# Ranking minibinder mutants against a Pseudomonas LprI-like protein

The target is a lysozyme inhibitor LprI-like N-terminal domain-containing protein from Pseudomonas, possibly a single domain of it: MLRLHALSIGFLLPFALQAAAVDLNDISTRYEDCIRTNPQKLSAAAVCAEGASESAKKEMNRVYQRLYLKLQQTSQEDAQQLENAQKAWLIYRNEHCDMLGKYDGSPMYTICPMKLNIDRVAELQLLLDSGDQGF

The starting design is a 93-residue minibinder: MSTSRREAFDELLARMDGPFDARARERLDRLPPAVKAFALEKLRAYLDRGGDPEKALDELIVFYFYAKRGIKLADPAALERYWDRRMAPHLRD

In silico complex, binder last:
Amino acid sequence: MLRLHALSIGFLLPFALQAAAVDLNDISTRYEDCIRTNPQKLSAAAVCAEGASESAKKEMNRVYQRLYLKLQQTSQEDAQQLENAQKAWLIYRNEHCDMLGKYDGSPMYTICPMKLNIDRVAELQLLLDSGDQGF
Amino acid sequence: MSTSRREAFDELLARMDGPFDARARERLDRLPPAVKAFALEKLRAYLDRGGDPEKALDELIVFYFYAKRGIKLADPAALERYWDRRMAPHLRD
């Protein structure tokens, strides 16, 4: 039992944590599948990335809301700090991705927000997982 | 033959089905009518020059996603400059 390797996730992880990791992998896989099944379309970057970005935003909102409420049970100041951080991050995402679309190339208008949204879900989930262990 | 290319394009636009195309169709339906007419007129000129109907549809979708980010869609002069800078180079086929 104690000799199971670290990659075995079945009995040490809550089902909810495994489901969240699958959701992020699903979003990335669906984006890559969308690109692969629409070869030579200039619009593929826009359509595929916008779809994945919307899925990531929905997941980000779910994780954020759970994290906010959990922090609020322990410290209103920490919940407020999370809210302030998220507002600043949204401004950063929008300004940064608009600059990349302008100067790096038009596909970045959709690819950049998609990647940042996916990364933000992972960041917020790590905080939420830490709270489950010790908030 | 150019009329046939316009008809092929119209059929592609009307038939958009499947997960990729349904998302694209929903977005195209949100374009202001005058902006959509502007883009369609440019694409008809491309089709009249022997352009590929599938590429024309693809460029219409690209125009929706990127034009609204970078221009005032109600300004005809801004639409012309955007088209010449960002769209016309892709339509030299």

The site includes a target loop bearing Asn38, Lys41 and Leu42, the helix that follows from Ser43, and a neighbouring patch around Asp98, Ser106 and Tyr109. The binder meets it with helix 2 (Phe20, Asp21, Arg23, Arg27) and helix 4 (Asp58, Ile61, Val62, Phe65, Tyr66, Arg69). All structures and binding effects here are computed, not measured. Each mutant is compared with the parent sequence, meaning the best design up to that point.

1. Does the F20D mutant bind more tightly or more loosely than the parent sequence? More loosely, by prediction. Binder Phe20 rests among target Asn38, Lys41, Ser43, Ala44, Val47 and Cys48, and with aspartate there, no reliable bound arrangement emerges. A small, charged side chain probably cannot replace a ring against this partly nonpolar surface. Phe20 stays.

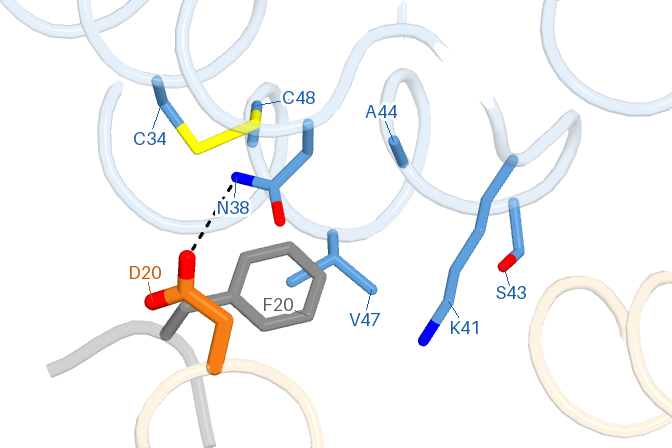
F20D beside target Asn38, Lys41, Ala44, Val47 and Cys48, with the old side chain gray, the new one orange and target residues blue. Here and below, any dashes link polar atoms that lie close in one sampled model; the text follows the consensus of the predictions, so the two can differ.

2. If the F65D mutant were built, would it beat the parent sequence? Most likely, yes, as its predicted binding is better. Binder Phe65 lies against target Ala46, Val47 and Glu50, whereas Asp65 hydrogen-bonds to target Ser106 and touches Tyr109. Binder Arg23, Arg27 and Tyr66 also gain packing against target Glu50, Ala46 and Gly105, respectively. The new hydrogen bond and these adjustments may outweigh the lost ring contacts. F65D is carried forward.

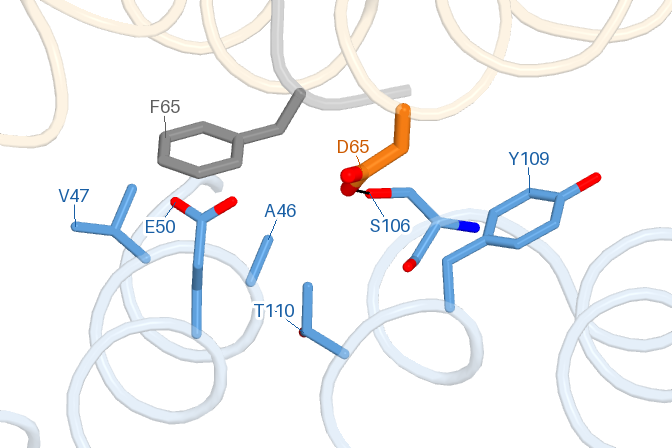
F65D with target Ala46, Val47, Glu50, Ser106 and Tyr109.

3. Compared with the parent sequence, does D58L+I61S+R86A improve binding? No, predicted binding declines. Binder Asp58 hydrogen-bonds to target Ser43 and the backbone of Leu42, while leucine merely rests against Leu42. Binder Ile61 leans on target Ser43, which the shorter serine hardly reaches. On binder helix 5, Arg86 bonds to the backbone of target Lys102; alanine instead touches target Tyr109 and makes a backbone hydrogen bond with it. The binder shifts, gaining contacts with target Leu42 and Ser106 but losing some with Cys48, Glu50 and Gly51. No single edit can be blamed, and none is kept.

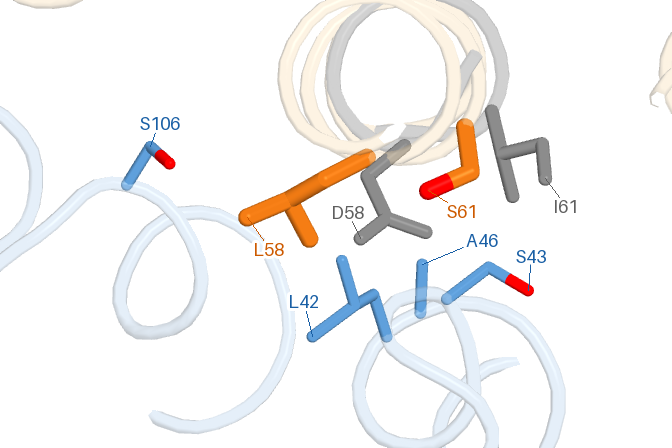
D58L+I61S near target Leu42, Ser43, Ala46 and Ser106, with the old binder laid onto the new pose.

4. Should F20G+E59K+R69K worry or reassure us? It should worry us, since binding is predicted to be far worse. Glycine removes the ring of binder Phe20, lysine reverses the charge of binder Glu59 beside target Leu42, and R69K shortens the salt-bridge partner of target Asp98. The mutant cannot be placed with confidence. Losing the ring is a plausible cause, given F20D, but the edits are not separated. All are dropped.

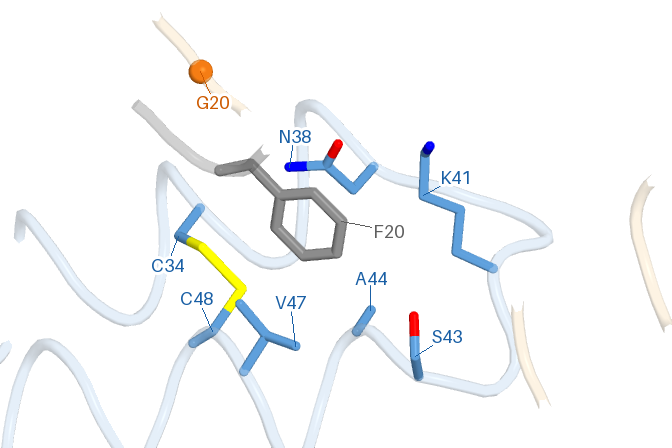
F20G laid onto the parent pose, with target Asn38, Lys41, Ala44, Val47 and Cys48.

5. How does F20D+V62S+Y66M affect the bound state? The modelled bound state is greatly destabilised. In the parent sequence, binder Phe20 covers the patch around target Val47, binder Val62 touches target Ser43, and binder Tyr66 lies against target Gly105, Ser106 and Tyr109. The mutant gives up both rings and has no dependable pose. F20D was unfavourable alone, but each edit's share here is unknown. The parent sequence stands.

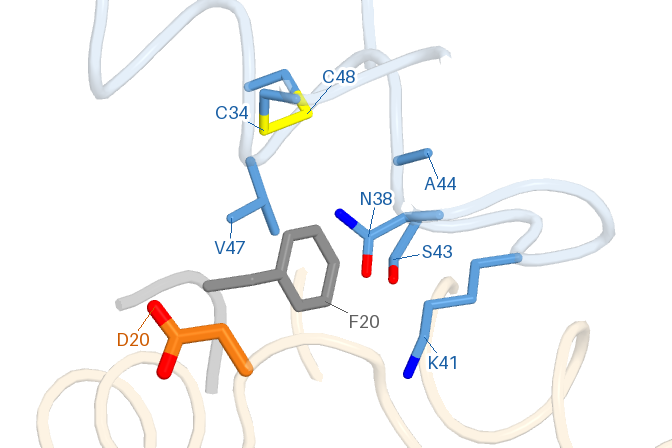
F20D laid onto the parent pose, among target Cys34, Asn38, Lys41, Val47 and Cys48.

6. Is binding tighter or looser with R23F? It is predicted to be far looser. Binder Arg23 stretches along target Val47, Glu50 and Gly51, and the phenylalanine mutant finds no convincing placement. A flexible, positive side chain probably suits this surface, with its acidic glutamate, better than a rigid, neutral ring does. Arg23 stays.

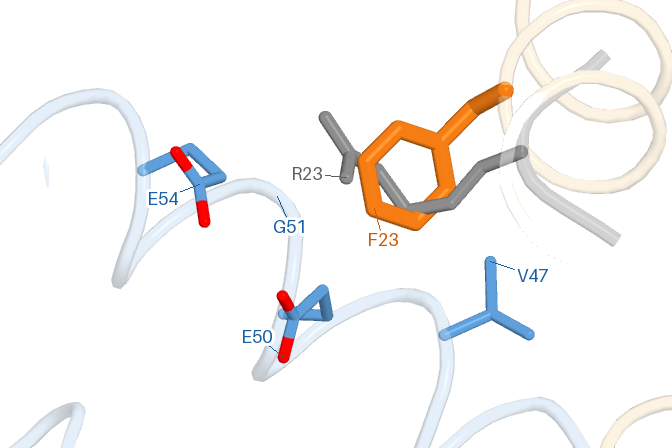
R23F with target Val47, Glu50, Gly51 and Glu54.

7. Would an R23P mutant outdo the parent sequence? Probably not; it is expected to fall far short. Proline cannot reach along target Val47, Glu50 and Gly51 as binder Arg23 does, and the complex becomes uncertain. Lacking a backbone amide hydrogen, proline may also disturb binder helix 2. The edit is dropped.

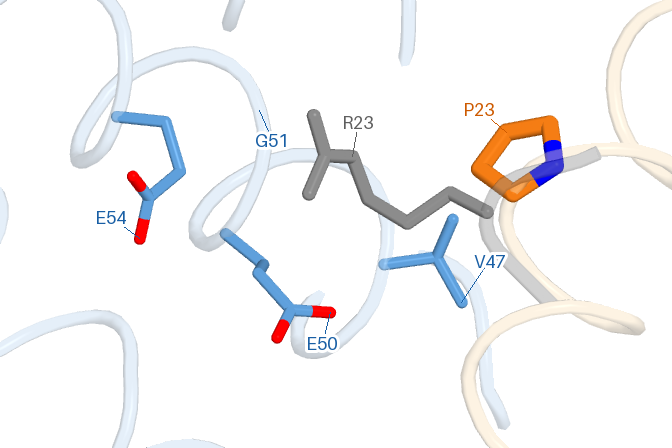
R23P with target Val47, Glu50, Gly51 and Glu54.

8. Does D58W+I61Q+D65F improve on the parent sequence? No, computed binding declines sharply. The edits remove the carboxylate of binder Asp58 from target Leu42 and Ser43, replace binder Ile61 beside target Ser43, and take away binder Asp65, which bonds to target Ser106. With no trustworthy new pose, the lost hydrogen bonds and added bulk are only possible explanations. None of the edits is kept.

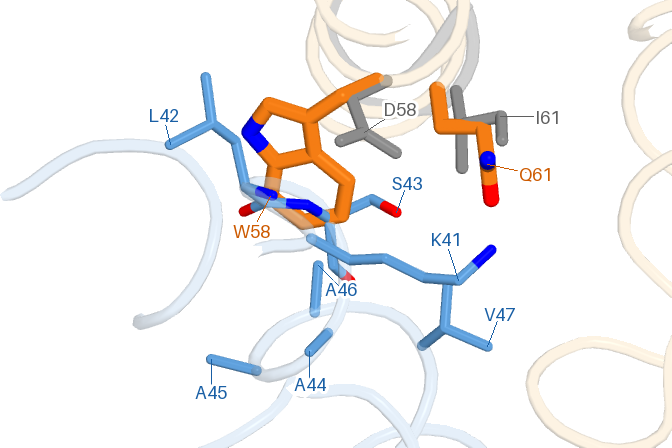
D58W+I61Q laid onto the parent pose, beside target Lys41 through Val47.

9. Is Y66V cause for concern or for hope? For concern, as binding is predicted to worsen greatly. Binder Tyr66 touches target Gly105, Ser106 and Tyr109 and hydrogen-bonds to the Ser106 backbone. Valine has no hydroxyl and is probably too short to span this patch, though the mutant's placement is too uncertain to show it. Tyr66 stays.

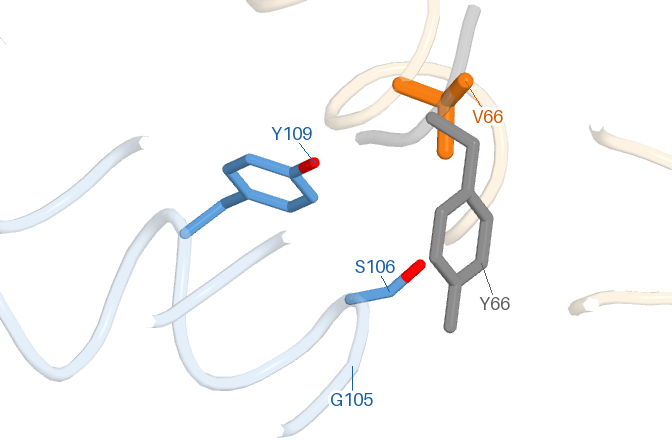
Y66V with target Gly105, Ser106 and Tyr109.

10. What is the impact of Y66W on the bound state? It is destabilised in the prediction. Binder Trp66 still covers target Gly105, Ser106 and Tyr109 and adds Gly101, but lacks tyrosine's hydrogen bond to the Ser106 backbone. Binder Arg30 gains a salt bridge with target Glu50, while binder Arg23 and Asp65 lose some packing. The penalty is milder than with valine, suggesting that a ring does part of tyrosine's job. The edit is dropped.

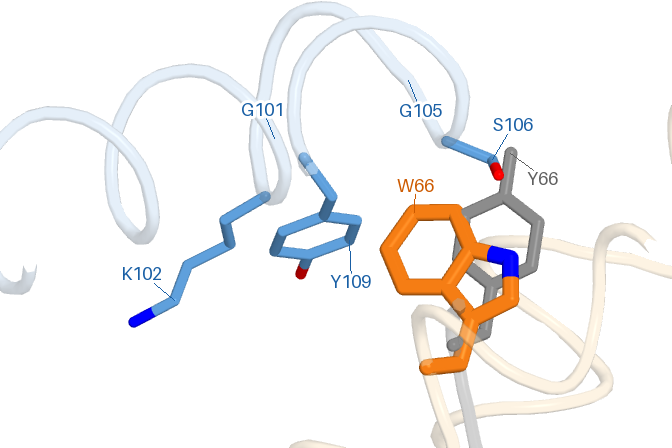
Y66W with target Gly101, Lys102, Gly105, Ser106 and Tyr109.

11. Does the A24L mutant hold the target more tightly or more loosely? Far more loosely, by prediction. Binder Ala24, on helix 2, only grazes target Val47, and the mutant has no well-defined bound position. The contacts do not explain so large an effect, although leucine might crowd its neighbours. Ala24 stays.

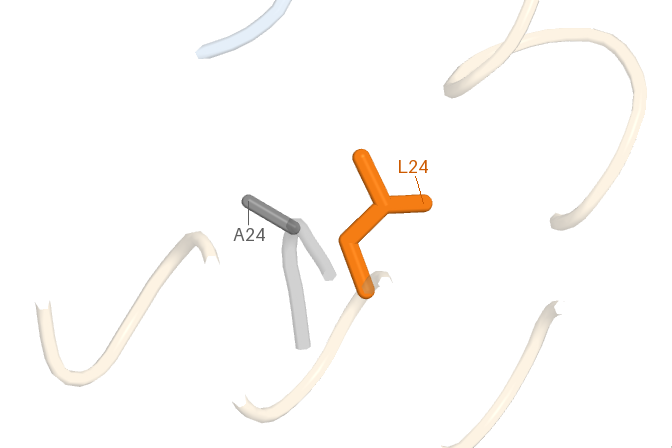
A24L, with no target residue close enough to be drawn.

12. If built, would Y66N beat the parent sequence? Probably not; its computed binding falls far short. Asparagine can make hydrogen bonds, but probably lacks the reach and flat face that binder Tyr66 offers target Gly105, Ser106 and Tyr109. No credible complex results, so polarity alone seems insufficient. The parent sequence stands.

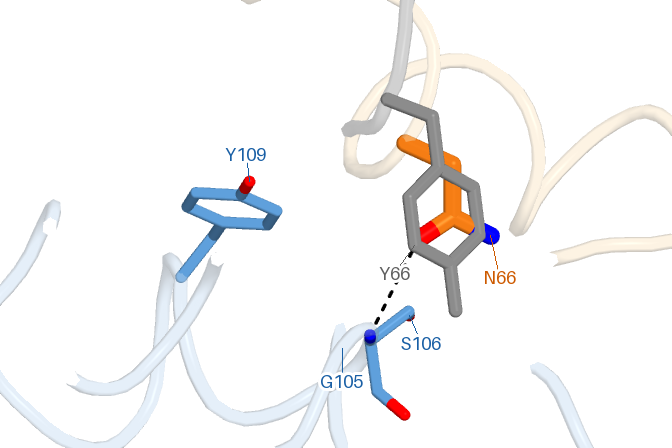
Y66N with target Gly105, Ser106 and Tyr109.

13. Is binding improved in the E59D+Y66L+R69K mutant? No, it is predicted to decline steeply. Binder positions 59 and 69, near target Leu42 and Asp98 respectively, keep their charges but lose reach. Binder position 66 loses the ring and hydroxyl that engage target Ser106. The new contacts cannot be assigned reliably. Earlier single edits make Y66L a suspect without clearing the others, and all are dropped.

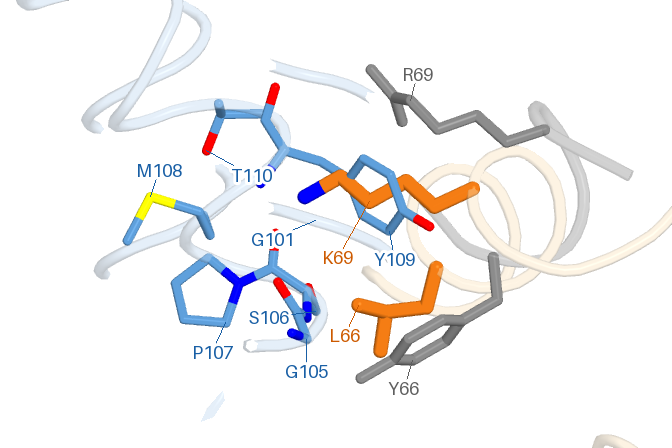
Y66L+R69K laid onto the parent pose, with target Gly105, Ser106, Pro107 and Tyr109.

14. Should we welcome V62A or worry about it? Worry, since binding is predicted to worsen. Binder Val62 touches target Ser43, and alanine touches both Leu42 and Ser43. However, binder Tyr66 loses its hydrogen bond to target Ser106 and its packing against Gly105 and Tyr109, while binder Arg30 gains a salt bridge with target Glu50. Valine may help seat helix 4 so that the tyrosine can engage. Val62 stays.

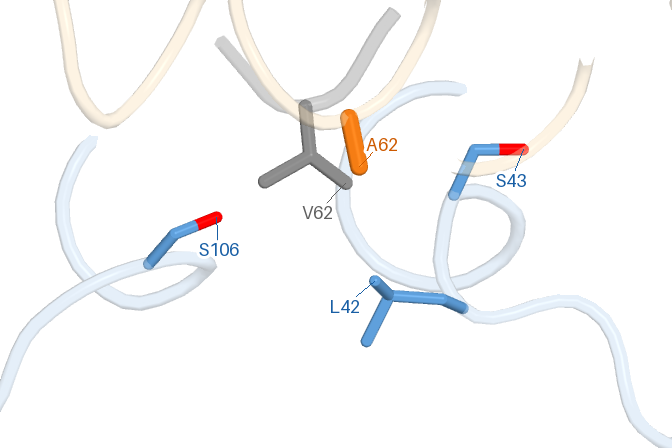
V62A with target Leu42, Ser43 and Ser106.

15. How would you characterise the effect of E59L on the bound state? The modelled bound state is stabilised. Binder Glu59, on helix 4, scarcely meets target Leu42, whereas leucine settles against it. Pairing two nonpolar side chains probably shields them from water without the cost of burying a charge. E59L joins F65D in the parent sequence.

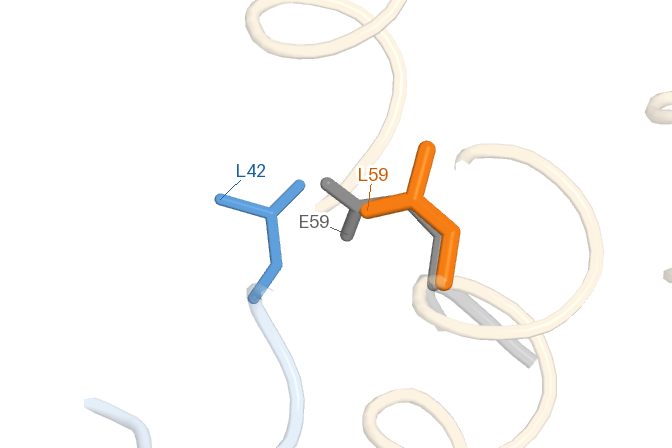
E59L with target Leu42.

16. Does R86Y tighten or loosen binding? Neither; the mutant is predicted to bind about as well. The hydrogen bond from binder Arg86 to the backbone of target Lys102 disappears, and tyrosine finds no lasting partner. Binder Arg30 gains a salt bridge with target Glu50. Either this compensates or the original bond matters little. The edit is not kept.

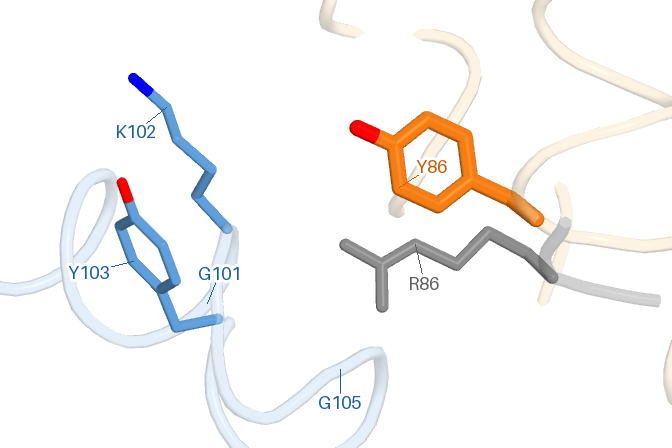
R86Y with target Gly101, Lys102, Tyr103 and Gly105.

17. Would a Y64A+D65F+R69Y mutant beat the parent sequence? Most likely, yes, for predicted binding improves. On helix 4, binder Tyr64 only brushes target Glu50, and alanine makes no persistent contact. Binder position 65 leaves target Ser106 and Tyr109 as its restored ring returns to Ala46, Val47 and Glu50. Binder Tyr69 lies against target Tyr109 but gives up arginine's salt bridge with Asp98. Binder Phe20 gains target Cys34, and binder Tyr66 trades target Gly105 for Ala46 and Pro107, while binder Arg27 and Asp58 lose some packing. A broader aromatic surface may explain the gain, but no edit earns credit alone. All three are carried forward, undoing F65D.

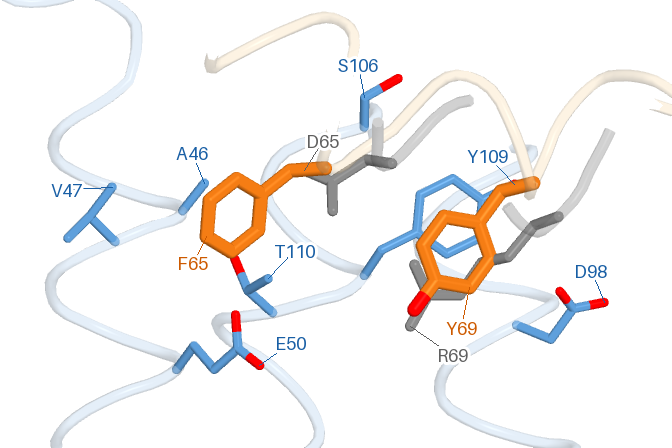
D65F+R69Y with target Ala46, Val47, Glu50, Asp98, Ser106 and Tyr109.

18. Against the parent sequence, does D58P improve binding? No, computed binding declines greatly. Binder Asp58 hydrogen-bonds to the backbones of target Leu42 and Ser43 and to the Ser43 side chain, while proline holds no stable contact. The binder shifts, separating its Val62 from target Ser43 and its Tyr66 from target Ala46 and Pro107. Aspartate probably caps the start of the target helix, where exposed backbone amides suit a carboxylate. Asp58 stays.

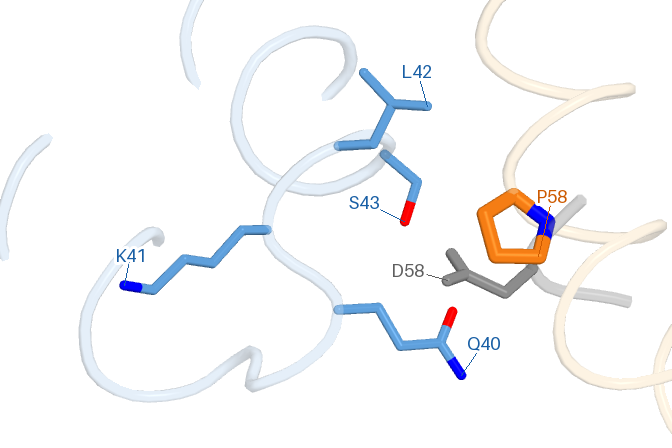
D58P with target Gln40, Lys41, Leu42 and Ser43.

19. Should D58W encourage or concern us? It should concern us, because binding is expected to be far worse. Tryptophan cannot accept the hydrogen bonds that binder Asp58 appears to take from target Leu42 and Ser43, and no reliable pose emerges. Bulk seems no substitute for that small polar group. The edit is dropped.

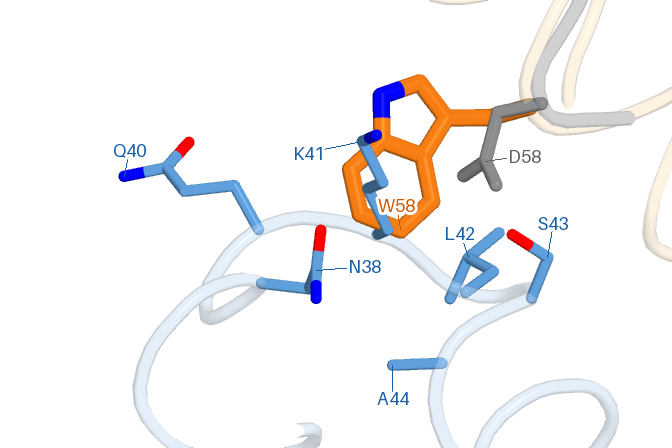
D58W laid onto the parent pose, with target Lys41, Leu42, Ser43 and Ala44.

The best design overall is mutant 17: MSTSRREAFDELLARMDGPFDARARERLDRLPPAVKAFALEKLRAYLDRGGDPEKALDLLIVFAFYAKYGIKLADPAALERYWDRRMAPHLRD

It differs from the start by E59L+Y64A+R69Y, is predicted to bind far better, and has a confidently modelled interface.

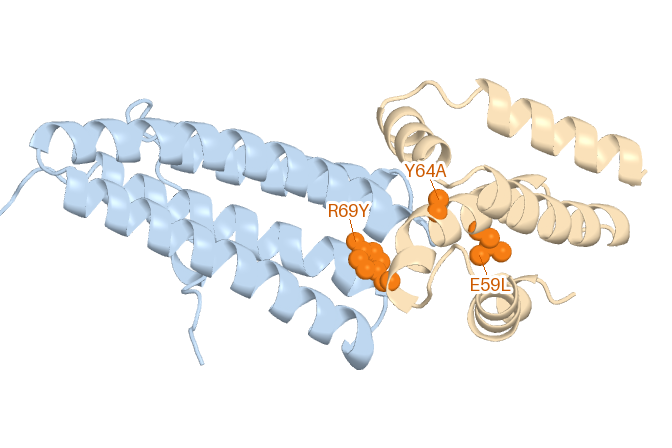
The whole final complex, with the target pale blue, the binder pale orange and side chains that differ from the start as orange spheres.

On binder helix 2, the predictions favour the ring of Phe20 against the patch formed by target Cys34, Asn38, Lys41, Ala44, Val47 and Cys48. They also favour the long, positive Arg23 and the small Ala24 on that helix. Binder Arg27 supplies a salt bridge to target Glu50, though no edit tests it.

On binder helix 4, they favour Asp58 for hydrogen bonds to target Leu42 and Ser43, with nonpolar Leu59 and Val62 packed alongside. Binder position 66 does best with tyrosine, which offers both a ring and a hydroxyl to the target stretch from Ser106 to Thr110. Binder position 65 may depend on its neighbours: aspartate is preferred in the starting background, yet the best design combines Phe65 with Ala64 and Tyr69 and needs no salt bridge to target Asp98.

The predictions argue against removing the binder's rings at positions 20 and 66, putting proline or a bulky aromatic at 23 or 58, enlarging Ala24 to leucine, or trimming Val62 to alanine. Even tryptophan is a poorer choice than tyrosine at binder position 66.